# Reading a minibinder interface, variant by variant

Our target is a STAS domain-containing protein from Streptomycetaceae.

Target sequence: MTLSDRFRSRPAPPPVLAPQGEFDLNTLAPLEAEIEAAIAQRCGVVLDASNITFADSTFLRLVLATHHRTDLRIAAPSPAVSRLFHIVGANAVLRLFPTLEDALAH

Starting binder sequence: DWKEKLATFKDDQDRLYGAYLVAVASFTRAKDGFSPTAQAVFREIGQAIKDEPKRDPGRPFEEVVAETRARLEAARPRLSDREFRAFKEILFGD

Folding the sequences together gives this model.
Amino acid sequence: MTLSDRFRSRPAPPPVLAPQGEFDLNTLAPLEAEIEAAIAQRCGVVLDASNITFADSTFLRLVLATHHRTDLRIAAPSPAVSRLFHIVGANAVLRLFPTLEDALAH
Amino acid sequence: DWKEKLATFKDDQDRLYGAYLVAVASFTRAKDGFSPTAQAVFREIGQAIKDEPKRDPGRPFEEVVAETRARLEAARPRLSDREFRAFKEILFGD
Repeated sequence: MTLSDRFRSRPAPPPVLAPQGEFDLNTLAPLEAEIEAAIAQRCGVVLDASNITFADSTFLRLVLATHHRTDLRIAAPSPAVSRLFHIVGANAVLRLFPTLEDALAH
Repeated sequence: DWKEKLATFKDDQDRLYGAYLVAVASFTRAKDGFSPTAQAVFREIGQAIKDEPKRDPGRPFEEVVAETRARLEAARPRLSDREFRAFKEILFGD
């Protein structure tokens, strides 16, 4: 590895957030804080939604707001997240990927 | 637009989930206008609605609505008149 290679930045991968459990009016705040910190890295955000067991309209609002602020990719939406997105039609707006690997390849 | 789609659901669990989503969205938009005590009341009622399908998945929508009205009435001493009226609109469309 040459000195020149050491000084060339490689594209930073987007931060990956993998929240677990329920995300609703009462439980959303920690995820909000993680997303805010991830946006500040300015490399996009990947949300691994495979372990989310419940989501409501506060989660939806956060995800839509994030989508408008950065390059948000949503990987492997759980049945709970898929239900929410399908009911409200959000899957027509959001960048959804069937696997985390697919989301990271983009 | 999605609020109008919710009015077409026939399955009681989907009707309840949709009503919950609308109520939580409306509350979140108006949240800063409520006292901390009123916010706690709404969070308690919302949690009860959210938990109902786990407790009794076959319960009719109308029964859950009636129980939710009773919960709001029981919480009335913790709310101003303005907050109580706002919660009736948010939860039931009154």

Every structure and every effect on binding here is a computational prediction, not a measurement.

## 1. R43E

We begin on the binder's third helix, where R43E reverses a charge. The arginine lies against target loop residues L25 and N26, hydrogen bonding to N26 and to the L25 backbone.

The mutation is predicted to be strongly deleterious, and no reliable complex emerges. Glutamate is shorter and cannot donate a hydrogen bond to a backbone carbonyl, which probably makes it a poor partner for this loop.

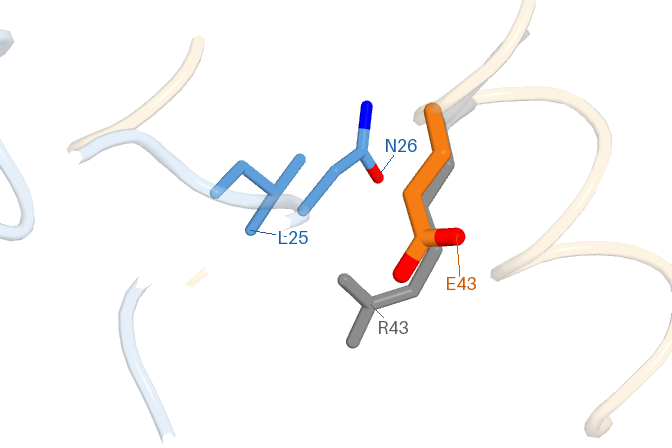
R43E overlaid on the lead's pose near target L25 and N26, with the old side chain gray, the new one orange and target residues blue. Each close-up shows one of several predicted models, with close polar atoms joined by dashes; the text goes by what most predictions agree on, which may be fewer bonds.

## 2. W2Y and K50N

Next we pair W2Y in helix 1 with K50N in helix 3. The tryptophan touches target V88, while the lysine forms salt bridges with target E22 and D24 and rests on F54.

This variant ranks far lower, with no dependable placement on the target. Losing a positive charge beside an acidic loop may be costly in this design, but we cannot separate that from the smaller ring at position 2.

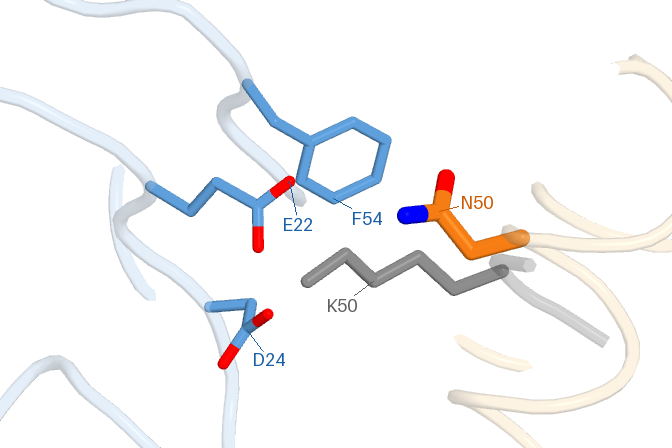
K50N overlaid on the lead's pose, with target E22, D24 and F54.

## 3. Y17M

Y17M takes us to helix 2. The tyrosine sits among target F54, R83, L84 and I87 and hydrogen bonds to the backbone of A55.

Predicted binding is sharply reduced, and the new contacts are too uncertain to read. Methionine is hydrophobic, but it offers neither a broad ring nor a hydroxyl, and this site may use both.

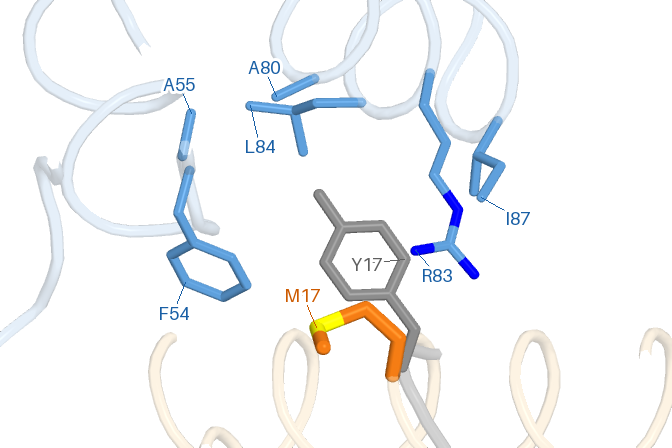
Y17M overlaid on the lead's pose, among target F54, A55, R83, L84 and I87.

## 4. L6A

What about a residue with no steady target contact? L6A shortens one such leucine in helix 1.

The mutation is predicted to impair binding severely, leaving no trustworthy pose. The contacts do not explain this. Perhaps the leucine helps hold the binder's own helices in place.

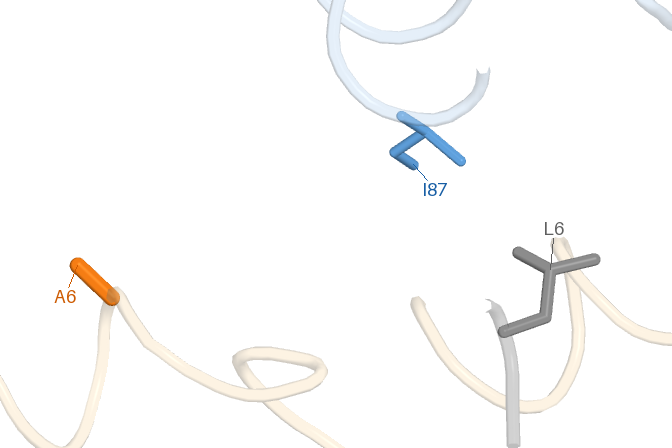
L6A overlaid on the lead's pose, with target I87.

## 5. K50R

K50R keeps the positive charge on the binder residue that pairs with target E22 and D24 and leans on F54.

It ranks far below the current lead, still our starting design, and its docking is uncertain. Charge alone is evidently not enough. Arginine's larger, flat end group may fit poorly in the space lysine occupies.

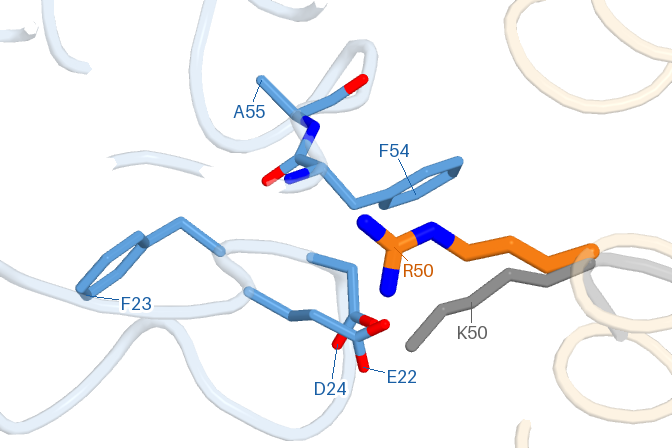
K50R overlaid on the lead's pose, near target E22, D24 and F54.

## 6. W2I and T28D

Now we combine W2I with T28D. The tryptophan lies against target V88, and the threonine, in helix 2, against target R61.

Predicted binding is improved, and this becomes the current lead. Binder I2 keeps the V88 contact, while D28 touches target T58 and R61 and forms a salt bridge with that arginine. The new charge pair is a plausible reason, although neither mutation is tested alone.

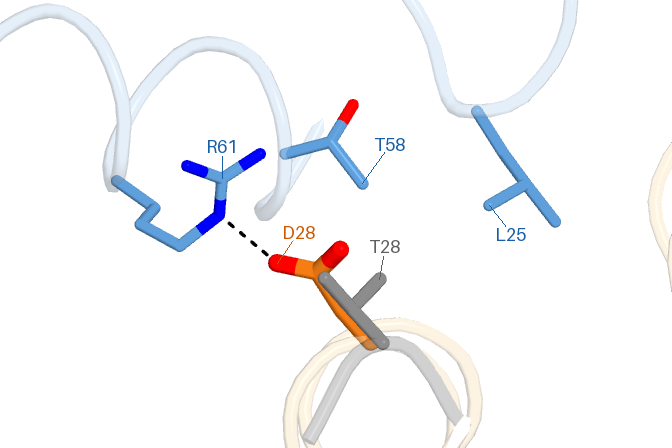
T28D with target L25, T58 and R61.

## 7. D1W and L21M

D1W enlarges the binder's first residue, which only grazes target V88. L21M changes a helix 2 leucine that nestles against target D56, S57 and L84, with a backbone hydrogen bond to S57.

Together they are predicted to be highly deleterious, and we get no credible bound arrangement. Flexible methionine may fill the site less well than branched leucine, or the bulky terminal tryptophan may interfere.

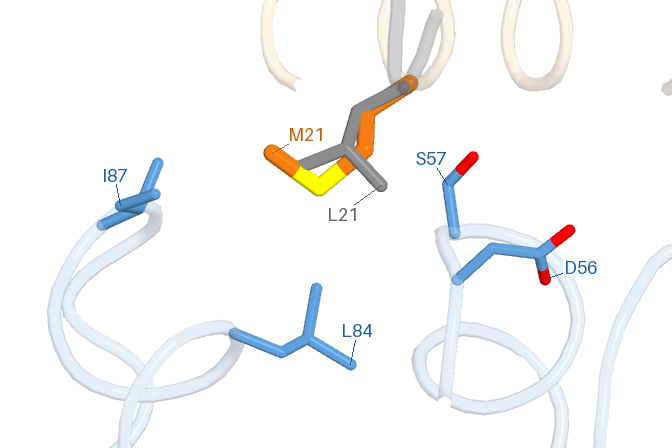
L21M overlaid on the lead's pose, with target D56, S57, L84 and I87.

## 8. K5G and D14S

K5G removes a helix 1 side chain that, in the current lead, rests on target I87 and hydrogen bonds to the backbone of H86 and I87. D14S replaces the helix 2 aspartate that forms a salt bridge with target R83.

The pair ranks much lower, without a well-defined complex. Serine cannot supply the negative charge, and glycine both drops the lysine's contacts and tends to loosen helices. Either could be responsible.

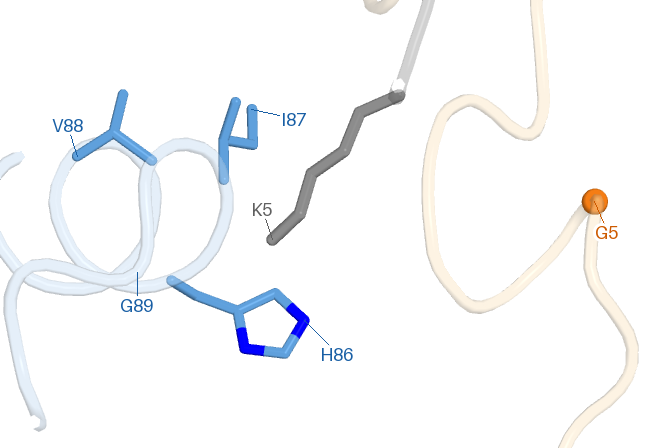
K5G overlaid on the lead's pose, beside target H86, I87, V88 and G89.

## 9. K5R

We stay with the lysine that reaches the target backbone at H86 and I87, and make K5R alone.

This mutation is predicted to be neutral, so the lead keeps K5. Arginine retains the hydrogen bond and packing at target I87, loses the bond to H86 and picks up V88. Either long, positive side chain seems able to serve here.

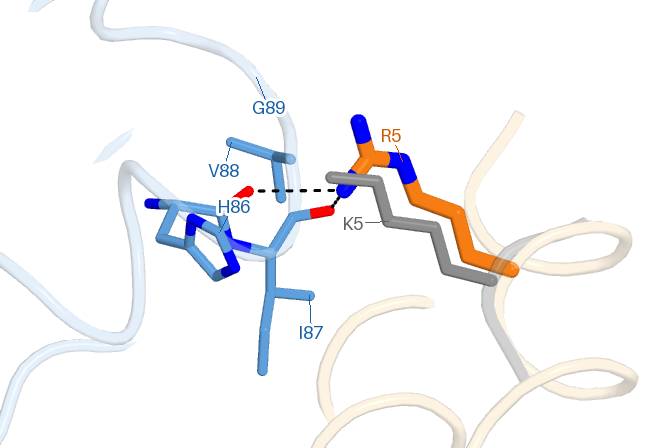
K5R beside target H86, I87, V88 and G89.

## 10. P53I

P53I replaces a proline in helix 3 that has no consistent contact with the target.

The change is predicted to improve binding, and we carry it forward. The isoleucine only brushes target F54 and R83, but its neighbor, binder K54, now settles against target F54. Because proline constrains a helix, the gain may come from a local backbone adjustment more than from direct contact.

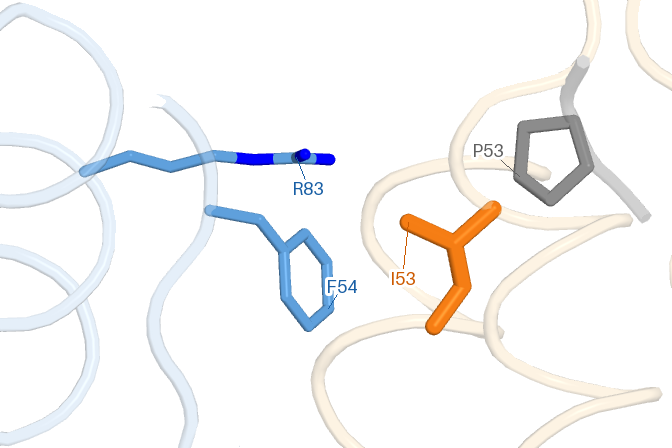
P53I with target F54 and R83.

## 11. Y20L and K54Y

Y20L changes a helix 2 tyrosine that lies on target F54 and D56 and hydrogen bonds to the latter. K54Y changes the lysine that pairs with target E22 and also touches F54.

Predicted binding is greatly reduced, and the binder's position cannot be trusted. Leucine cannot make the tyrosine's hydrogen bond, and the other mutation trades a charge for a bulky ring. We cannot apportion the loss between them.

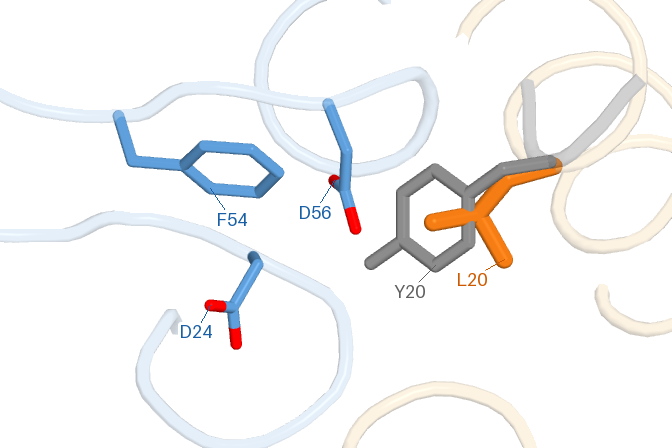
Y20L overlaid on the lead's pose, with target D24, F54 and D56.

## 12. G18Y and G46A

Here two glycines acquire side chains, through G18Y in helix 2 and G46A in helix 3. Neither glycine touches the target steadily.

The combination is predicted to be beneficial and becomes the current lead. Binder Y18 lies against target I87 and A46 just reaches target L25, although binder K5 loses its hydrogen bond to the I87 backbone. Added hydrophobic contact could help, as could steadier helices, so the credit stays with the pair.

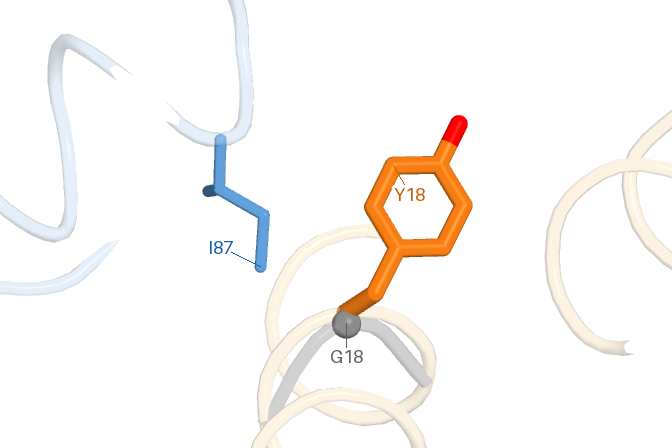
G18Y beside target I87.

## 13. Y17Q and K54R

Y17Q puts an amide in place of the ring that meets target F54, R83, L84 and I87 and bonds through its hydroxyl to the A55 backbone. Alongside it, K54R alters the lysine contacting target E22 and F54.

This variant ranks far lower. Binder R54 preserves both of the lysine's interactions. Q17 hydrogen bonds to target R83 and still touches I87, but gives up F54, L84 and A55. That points toward the lost tyrosine, in agreement with Y17M.

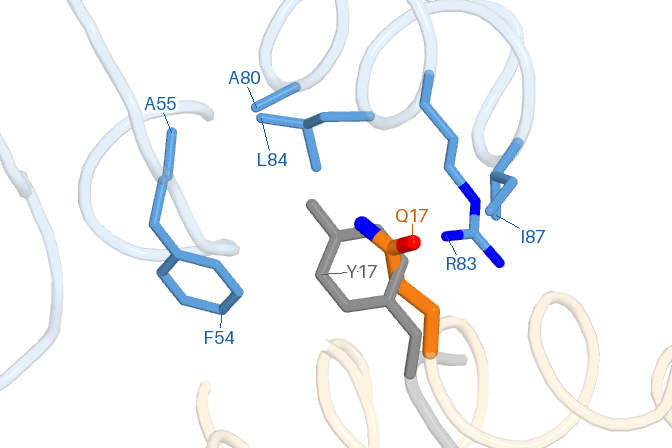
Y17Q among target F54, A55, R83, L84 and I87.

## 14. Y17F and A25V

Y17F keeps the ring and removes only the hydroxyl that bonds to target A55. It comes with A25V, at a helix 2 alanine that makes a backbone hydrogen bond to target S57.

The pair is predicted to impair binding, though less drastically than the previous one. Binder F17 keeps the ring's packing but loses the A55 bond. V25 now touches target R61 and lacks the S57 bond; binder D28 stops packing against R61, and binder R29 brings a like charge near it. The missing hydroxyl and the disturbance around R61 are both plausible causes.

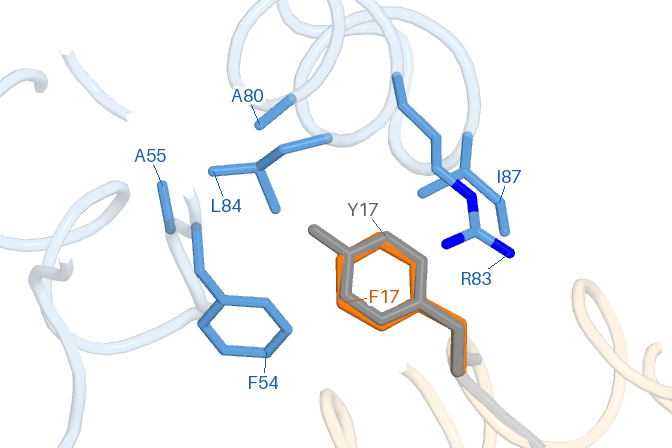
Y17F among target F54, A55, R83, L84 and I87.

## 15. A23G and V64A

A23G in helix 2 and V64A in helix 4 both trim residues that lack a persistent target contact.

Predicted binding is essentially unchanged, and neither mutation is kept. The new residues also stay clear of the target, which may be why they are tolerated, though L6A reminds us that this is no guarantee.

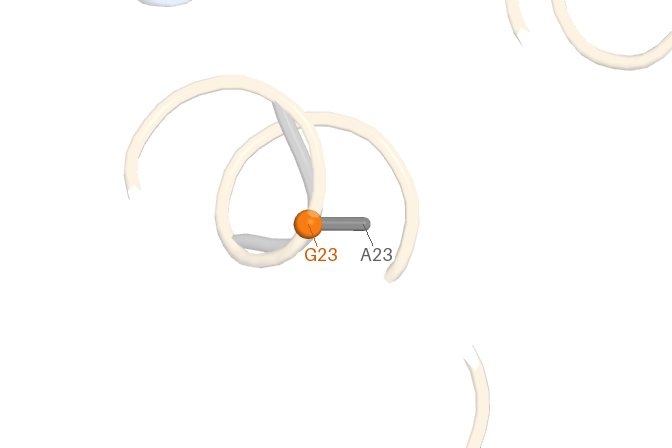
A23G, with no target residue near enough to draw.

## 16. I53V and D56N

I53V shortens the isoleucine that skims target F54 and R83. D56N neutralizes the binder's own D56, a loop residue with no regular partner on the target.

The variant ranks about level with the current lead, which stays. Valine makes the same glancing contacts, N56 remains unengaged, and binder R43 loses a backbone hydrogen bond to target N26. This fits the idea that replacing proline matters more at position 53 than the exact size of its replacement.

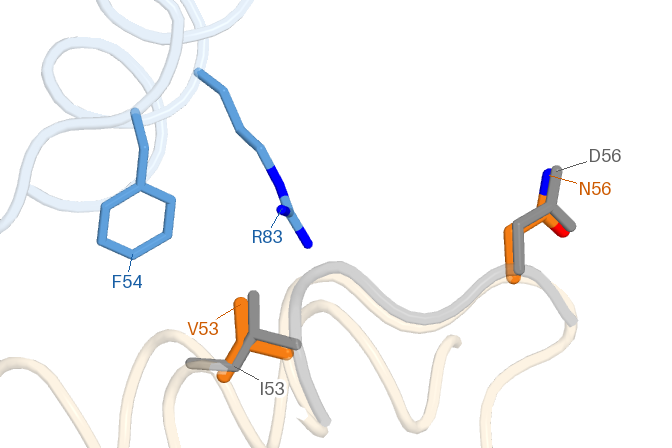
I53V and D56N, with target F54 and R83.

## 17. K54N

K54N places a short, neutral amide where binder K54 forms a salt bridge with target E22 and rests on target F54.

The effect is predicted to be neutral, and we keep the lysine. Asparagine holds on to F54 without the salt bridge, so that charge pair appears dispensable in this lead.

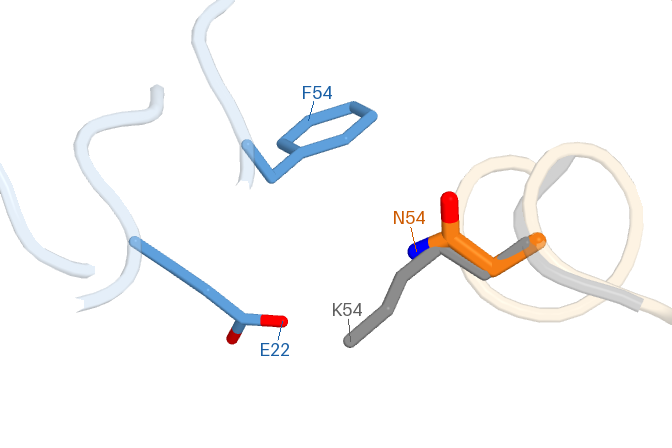
K54N with target E22 and F54.

## 18. K50N

Now we make K50N by itself. In the current lead, this lysine forms salt bridges with target E22 and D24 and lies against D24 and F54.

Predicted binding is about the same, and the lead stands. Binder N50 hydrogen bonds to target D24 and keeps F54, while binder Q47 gains a hydrogen bond to target N26 and binder K54 packs against E22. These contacts may compensate. Variant 2 ranks far lower with this same mutation, so either W2Y matters there or the later lead better absorbs the change.

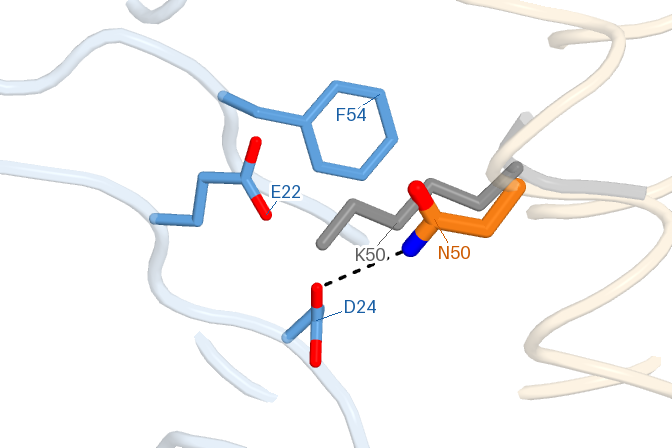
K50N with target E22, D24 and F54.

## What this target wants from a binder

The best design overall is variant 12, which carries W2I, G18Y, T28D, G46A and P53I. It ranks far above the start, and its interface is predicted with confidence.

Final binder sequence: DIKEKLATFKDDQDRLYYAYLVAVASFDRAKDGFSPTAQAVFREIAQAIKDEIKRDPGRPFEEVVAETRARLEAARPRLSDREFRAFKEILFGD

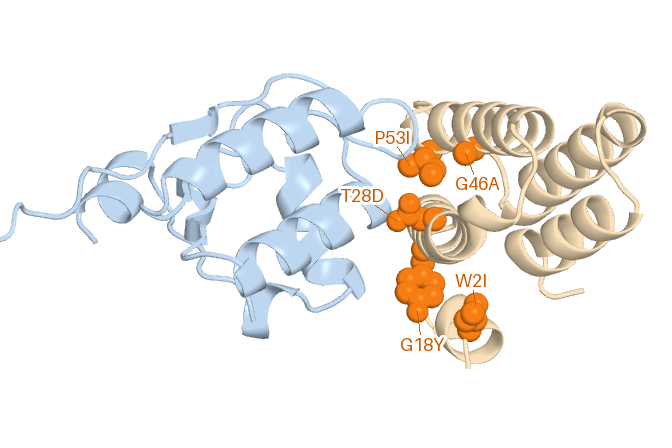
The whole final complex, with the target pale blue, the binder pale orange and side chains that differ from the start as orange spheres.

The predictions favor a hydrophobic, largely aromatic face on binder helix 2. Tyrosine at 17 has the best support, with its ring among target F54, R83, L84 and I87 and its hydroxyl at the A55 backbone. Binder Y20 and L21 extend that face across target D56 and S57. Binder F9 and Y18 cover target I87, and binder F27 and F42 cover target L25, although these phenylalanines are never varied.

Around that center, the favored design matches the target's polar groups. Acidic binder residues at 14 and 28 face target R83 and R61, and arginine at 43 hydrogen bonds to the target's L25–N26 loop. Lysines at 50 and 54 meet the acidic patch at target E22 and D24, though in the best design either one can become asparagine with little predicted change. The predictions also favor isoleucine or valine over proline at 53, and the tyrosine and alanine pair over glycines at 18 and 46.

As for what to avoid, the clearest predicted penalties come from single mutations in the starting binder: methionine at 17, glutamate at 43, arginine at 50, and alanine at 6, where leucine seems to matter even without a steady target contact.